Mutating a nanobody against a Cro/CI family regulator

The target, a bacterial Cro/CI family transcriptional regulator: MIKIQLNELLEKQGRTMYWLAKQSGVRYATIFNLCKQDASKLRLSTIDQICKALGCQPGDLLIYLPDDKQIAKPKSKIKSEKE

The starting nanobody binder: QVQLVESGGGPVEAGGSLRLSCAASGRTSDDQFYAWFRQAPGKEREFLSVLFWADGGSSIADSVKGRFTMSRDPAKITVYLQMNGLKPEDTAVYYCAAVRFPKDDDTERPSEYDDWGQGTQVTVSS

Predicted structure:
Amino acid sequence: MIKIQLNELLEKQGRTMYWLAKQSGVRYATIFNLCKQDASKLRLSTIDQICKALGCQPGDLLIYLPDDKQIAKPKSKIKSEKE
Amino acid sequence: QVQLVESGGGPVEAGGSLRLSCAASGRTSDDQFYAWFRQAPGKEREFLSVLFWADGGSSIADSVKGRFTMSRDPAKITVYLQMNGLKPEDTAVYYCAAVRFPKDDDTERPSEYDDWGQGTQVTVSS
């Protein structure tokens, strides 16, 4: 799945959603929904506006998490290949 | 629809301080903007401050910057306006207002706000 790191970027920079809306020109509703992972689409122009305002790259904003492979984390054992 | 009740107004001497409270109830949510406005006799409502509930992000009008601070108590769904260095020119009825997403994203315009309190009078004597 694609995870949107907007909340994390805002926290890292000590910025708020209100500030980002003002700085980027992106609508408050869009920013709020992205932070809640409640967006079904994301326009390239929105990515451009956010990246300009935060001084970041698109790869800082979007990360890919493999669905079925990442859910099954290794057991509580720390044995990687041994044994 | 959010119900808003302001309190904390009253008479105060010039140079004094007051803290206004606005308690919110009803259909509150994280995506609410809360704002303070004031209206002096014979004048239009003046924007003072706005806060976005979800992360507490806020802004304050240049005319009161350095003297007024907006804050919130998440446990009580309450916003505050701390007013320091009060002047006779600050005499007005102070209003709390709320909206989820302003139609034009203009958080400083009174017409963007759906819910309003009844106001609390602040009177600053010289």

The site includes the target's helical residues Met17, Tyr18, Tyr28, Ala29 and Phe32, with Thr16 and Arg27 in adjoining loops. Numbering is sequential along each chain, not by an antibody scheme. All structures and outcomes here are computed predictions, not laboratory measurements. Each trial mutates the baseline, meaning the best design so far, and is compared with it.

Trial 1. Q: The binder's Asp55, in CDR2, lies against target Thr16 and Met17 and hydrogen-bonds to the Met17 backbone. Is Asp55Ile predicted to bind worse than the baseline?
A: Yes, far worse. No reliable bound arrangement emerges, plausibly because isoleucine's side chain cannot accept that hydrogen bond.

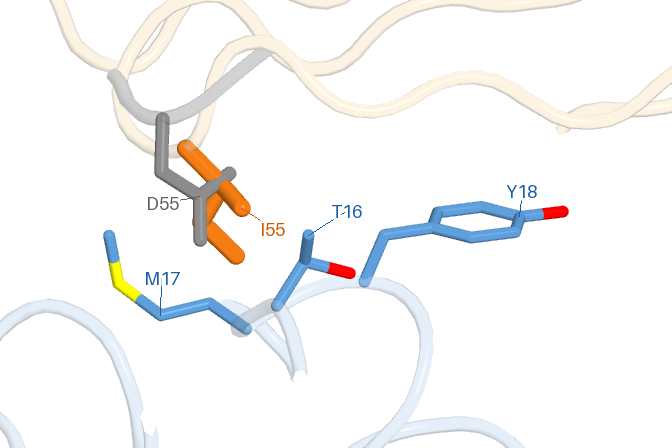
Asp55Ile overlaid on the baseline pose, with the old side chain gray, the new one orange, and target Thr16, Met17 and Tyr18 blue. Only one of the repeated predictions is pictured each time, with dashes for its possible hydrogen bonds; only those that persist from model to model count as bonds in the text.

Trial 2. Q: The binder's Thr107, in CDR3, touches target Tyr18 and Tyr28 and hydrogen-bonds to Tyr18. What does Thr107Ile do to predicted affinity?
A: It reduces it sharply, leaving the binder's placement uncertain. Isoleucine keeps the branched shape, so the missing hydroxyl or added bulk is probably responsible.

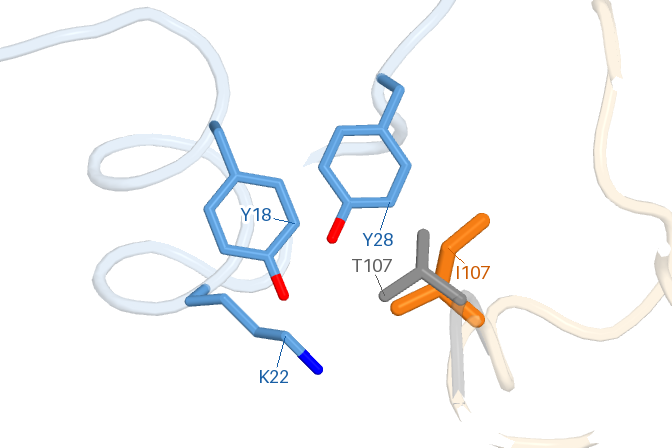
Thr107Ile overlaid on the baseline pose, with target Tyr18, Lys22 and Tyr28.

Trial 3. Q: The binder's Asp30, in CDR1, rests on target Phe32, while its Ser58, in CDR2, grazes target Tyr18. Is Asp30Tyr with Ser58Ile expected to strengthen, weaken or preserve binding?
A: To weaken it greatly. Tyr30 finds no lasting partner and Ile58 stays marginal. Losing the Phe32 contact may matter, but the mutations' effects cannot be separated.

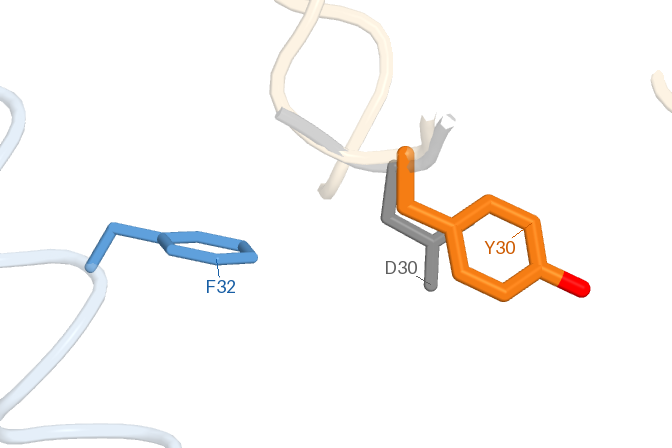
Asp30Tyr with target Phe32.

Trial 4. Q: The binder's Gly57, in CDR2, only brushes target Thr16 and Tyr18. Should Gly57Pro be a priority to make?
A: No, predicted binding falls steeply, and no convincing complex forms. Proline restricts the backbone and may distort the turn carrying the binder's Asp55.

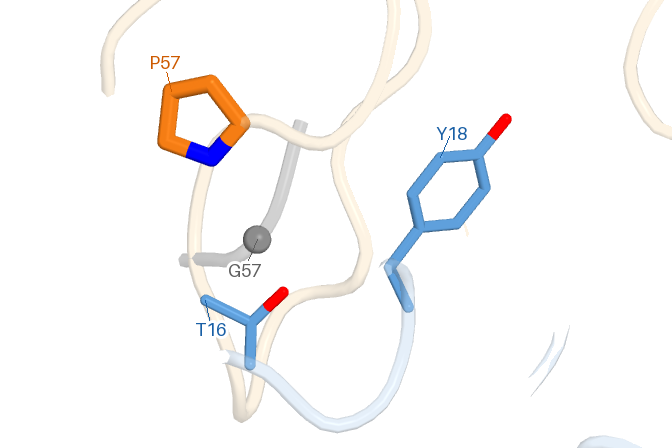
Gly57Pro overlaid on the baseline pose, with target Thr16 and Tyr18.

Trial 5. Q: The binder's Phe52, in CDR2, nestles against target Met17 and Phe32. Does Phe52Pro favor or disfavor modelled binding?
A: It disfavors it. Pro52 meets target Tyr18 and Tyr28 instead. Binder Asp55 gains a hydrogen bond to the Tyr18 backbone, but binder Ser59 leaves Tyr18, and binder Asp105 loses its Tyr28 packing and its salt bridge to target Arg27. Without the large ring, the interface seems to shift.

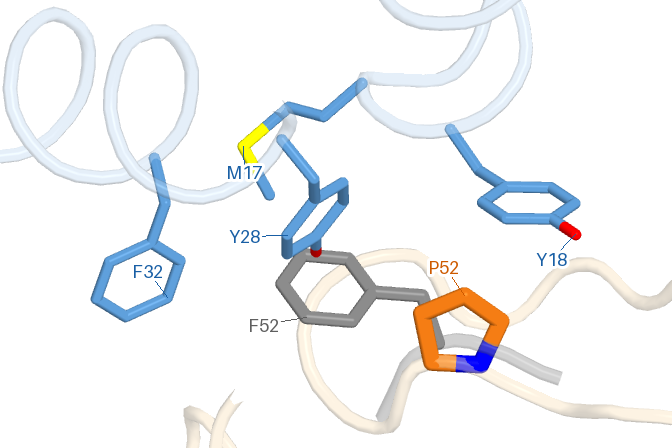
Phe52Pro with target Met17, Tyr18, Tyr28 and Phe32.

Trial 6. Q: The binder's Asp55 hydrogen-bonds to the target's Met17 backbone, and its Pro102, in CDR3, skims target Arg27. Would Asp55Tyr with Pro102Met be a predicted upgrade?
A: No, a large downgrade, with no dependable placement. Losing the aspartate's hydrogen bond could suffice, though Met102 may contribute.

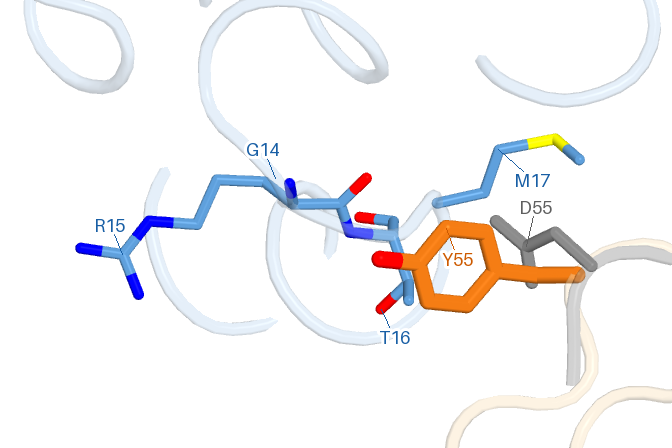
Asp55Tyr overlaid on the baseline pose, with target Gly14, Arg15, Thr16 and Met17.

Trial 7. Q: The binder's Ser58 hardly reaches target Tyr18. Is Ser58Thr expected to bind worse than the baseline?
A: Yes, worse. Thr58 adds a methyl group but remains just as peripheral, so the contacts do not explain the loss.

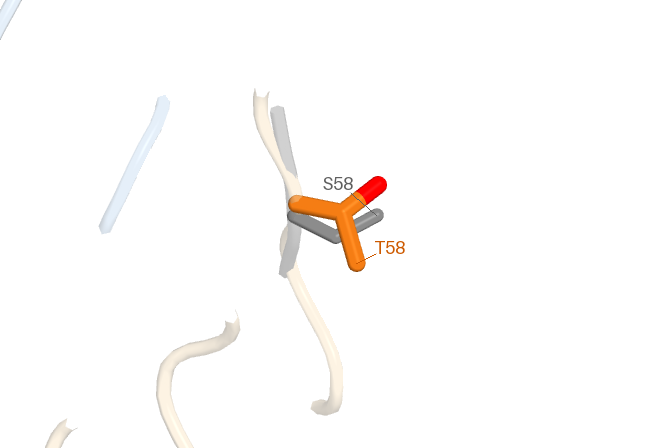
Ser58Thr, with no target residue near enough to draw.

Trial 8. Q: The binder's Asp104, in CDR3, has no consistent contact with the target. What does Asp104Trp do to computed affinity?
A: It leaves it about the same, and the mutation is not kept. Tryptophan finds no stable partner either, which probably explains why so different a side chain matters so little.

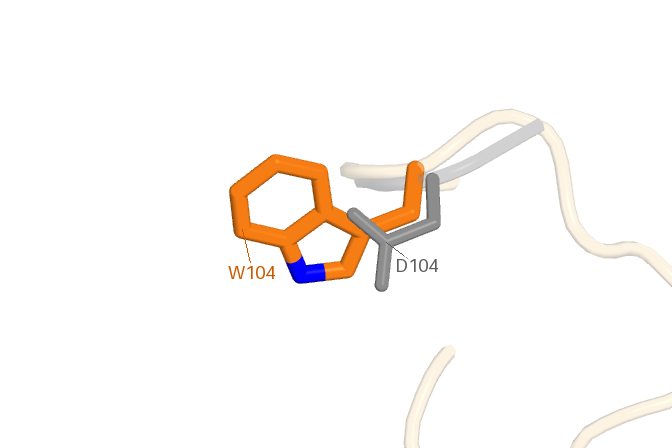
Asp104Trp, with no target residue near enough to draw.

Trial 9. Q: The binder's Asp105, in CDR3, lies against target Arg27 and Tyr28, forming a salt bridge with the first and a hydrogen bond to the second's backbone. Is Asp105Glu predicted to strengthen, weaken or preserve binding?
A: To strengthen it, and this becomes the baseline. Glu105 keeps all those interactions, while binder Pro102 now settles against Tyr28. The extra methylene may let the loop sit more comfortably while preserving the charge pair.

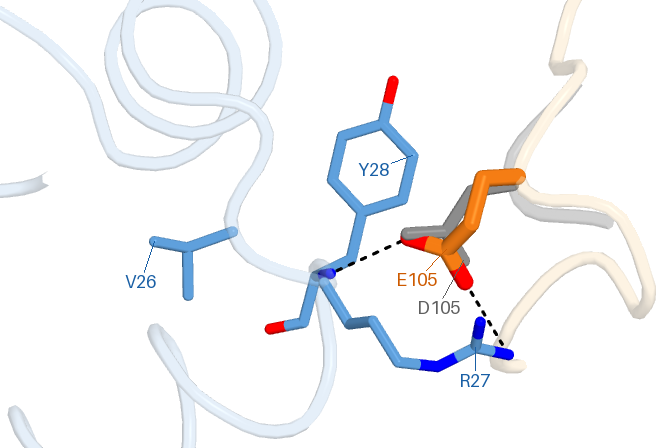
Asp105Glu with target Val26, Arg27 and Tyr28.

Trial 10. Q: The binder's Thr107 contacts target Tyr18 and Tyr28, hydrogen-bonding to the former. Does Thr107Gly deserve priority?
A: No, predicted binding drops greatly. Gly107 holds no steady contact. Binder Glu105 loses target Arg27 and its bond to the Tyr28 backbone, bonding to Tyr28 through its own backbone instead, while binder Asp106 gains a salt bridge to target Lys22. Threonine thus appears to help position the whole loop.

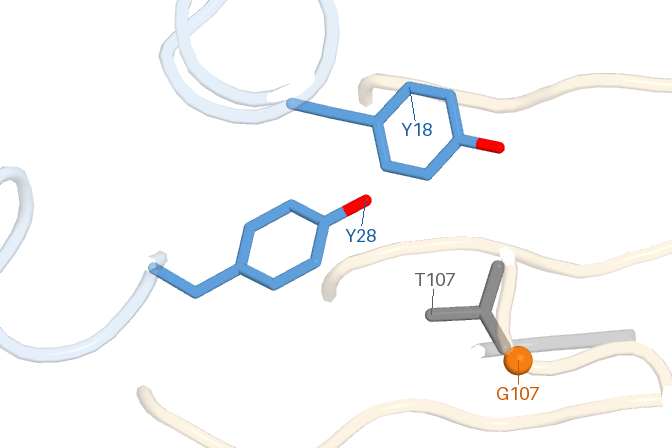
Thr107Gly with target Tyr18 and Tyr28.

Trial 11. Q: The binder's Asp55 engages target Thr16 and Met17, and its Ser58 lies at the fringe of target Tyr18. Does Asp55Val with Ser58Leu favor or disfavor predicted binding?
A: It strongly disfavors it, and the complex is poorly defined. Valine cannot supply aspartate's hydrogen bond, but both positions are sensitive on their own, so either mutation could be responsible.

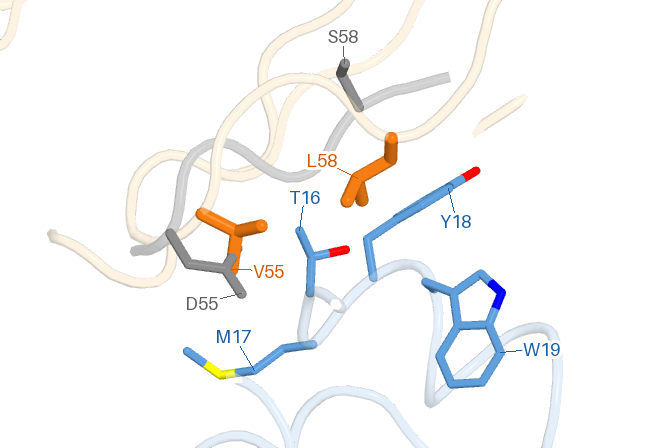
Asp55Val and Ser58Leu overlaid on the baseline pose, with target Thr16, Met17, Tyr18 and Trp19.

Trial 12. Q: The binder's Val50 and Ser59, in CDR2, both lean on target Tyr18. Would Val50Ala with Ser59Glu be an upgrade for modelled binding?
A: Yes, and both join Glu105 in the baseline. Each still touches Tyr18, Glu59 also reaches target Lys22, and binder Glu108 gains a salt bridge with that lysine. Added negative charge may suit Lys22, and alanine may give Tyr18 room, but neither mutation is tested alone.

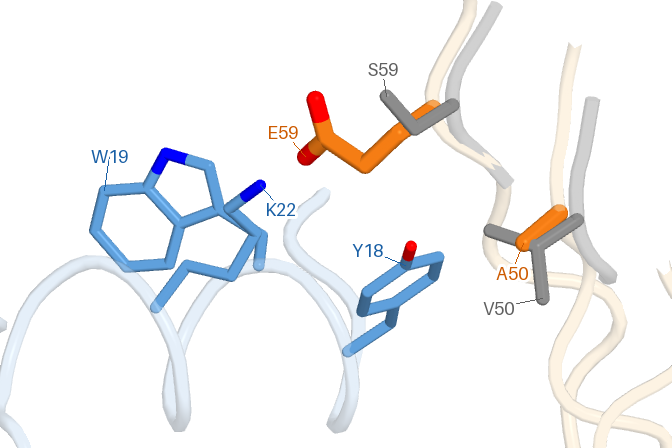
Ser59Glu and Val50Ala with target Tyr18, Trp19 and Lys22.

Trial 13. Q: The binder's Ala50 touches target Tyr18, while its Glu105 pairs with target Arg27 and the Tyr28 backbone. Is Ala50Ser with Glu105Tyr predicted to bind worse than the baseline?
A: Yes, much worse, with no trustworthy docking. Tyrosine cannot form the salt bridge and serine makes a nonpolar contact polar, so either may hurt.

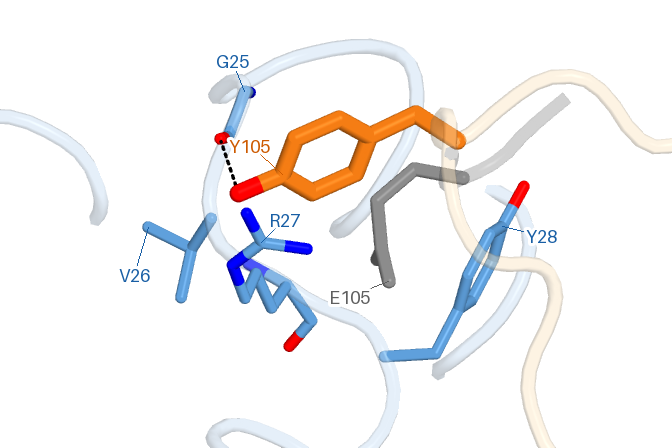
Glu105Tyr with target Gly25, Val26, Arg27 and Tyr28.

Trial 14. Q: The binder's Leu51, in CDR2, scarcely meets target Tyr18, while its Phe101, in CDR3, covers target Tyr28, Ala29 and Phe32. What does Leu51Thr with Phe101His do to expected affinity?
A: It reduces it severely, and the binder has no clear placement. Histidine may be too polar for that hydrophobic patch, although Thr51 could also unsettle CDR2.

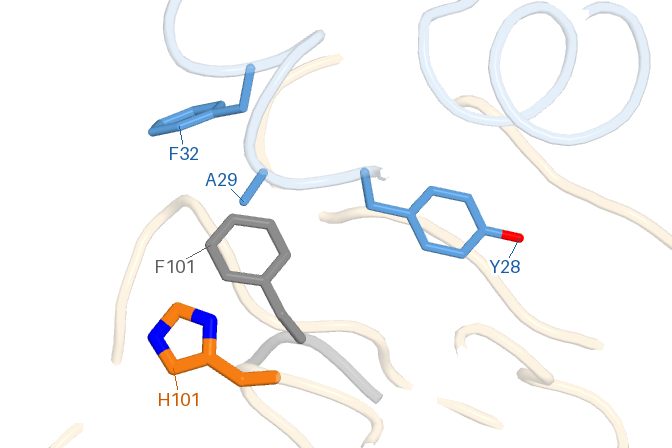
Phe101His overlaid on the baseline pose, with target Tyr28, Ala29 and Phe32.

Trial 15. Q: The binder's Glu105 holds target Arg27 by a salt bridge and the Tyr28 backbone by a hydrogen bond. Is Glu105Asp computed to strengthen, weaken or preserve binding?
A: To weaken it. Asp105 keeps those interactions, but binder Pro102 comes off Tyr28. Binder Phe52 gains contact with target Tyr18, and binder Glu59 trades packing against target Lys22 for a salt bridge with it and a hydrogen bond to Tyr18. These gains apparently do not compensate, which supports the idea that glutamate's length helps seat CDR3.

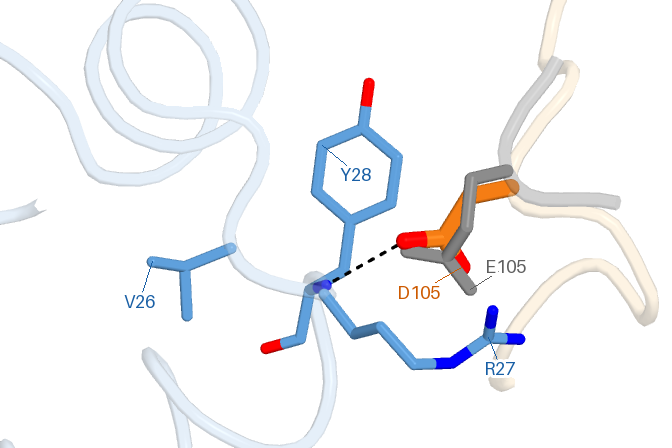
Glu105Asp with target Val26, Arg27 and Tyr28.

Trial 16. Q: The binder's Phe33, in CDR1, sits against target Tyr18 and Tyr28, and its Gly57 lightly touches target Thr16 and Tyr18. Should Phe33Tyr with Gly57Leu be prioritized?
A: No, predicted binding falls heavily, with no settled arrangement. The added hydroxyl might crowd the target's tyrosines, or leucine might strain the CDR2 turn.

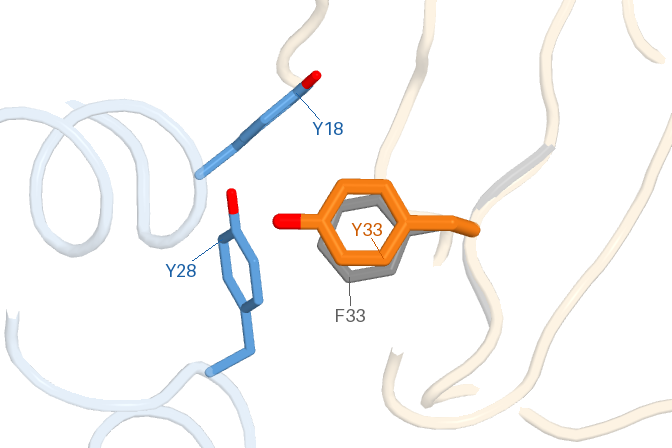
Phe33Tyr overlaid on the baseline pose, with target Tyr18 and Tyr28.

The best design comes from trial 12 and carries Val50Ala, Ser59Glu and Asp105Glu. It is predicted to bind far better than the start, through a confidently modelled interface.

Its sequence: QVQLVESGGGPVEAGGSLRLSCAASGRTSDDQFYAWFRQAPGKEREFLSALFWADGGSEIADSVKGRFTMSRDPAKITVYLQMNGLKPEDTAVYYCAAVRFPKDEDTERPSEYDDWGQGTQVTVSS

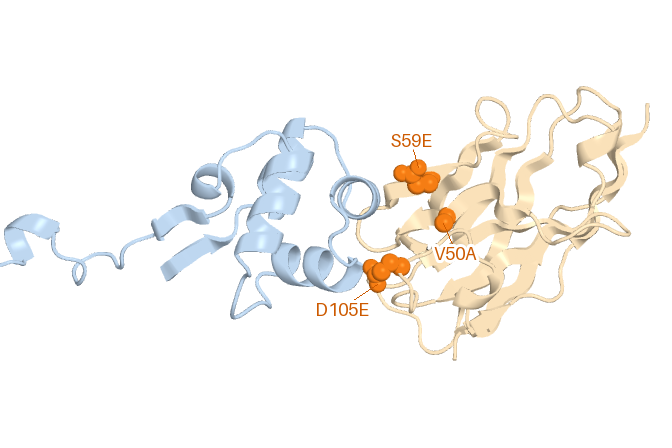
The final complex, with the target pale blue, the binder pale orange, and side chains that differ from the start as orange spheres.

What does this target want from a binder? The predictions favor an aromatic core bordered by well-placed polar groups. The binder's Phe33, Phe52 and Phe101 cover the target's Met17, Tyr18, Tyr28, Ala29 and Phe32, though only Phe52 is tested alone. Around them, the favored binder residues are aspartate at 55 for the Met17 backbone, threonine at 107 for Tyr18, and glutamate rather than aspartate at 105 for target Arg27 and the Tyr28 backbone. A small Ala50 and an acidic Glu59 are favored as a pair, with binder Glu59 and Glu108 meeting target Lys22.

The predictions argue against hydrophobic replacements for the binder's Asp55, isoleucine or glycine at 107, and proline at 52 or 57. Slight contact does not make a position free to change: Gly57 and Ser58 are best kept, although position 104 tolerates tryptophan without gaining from it.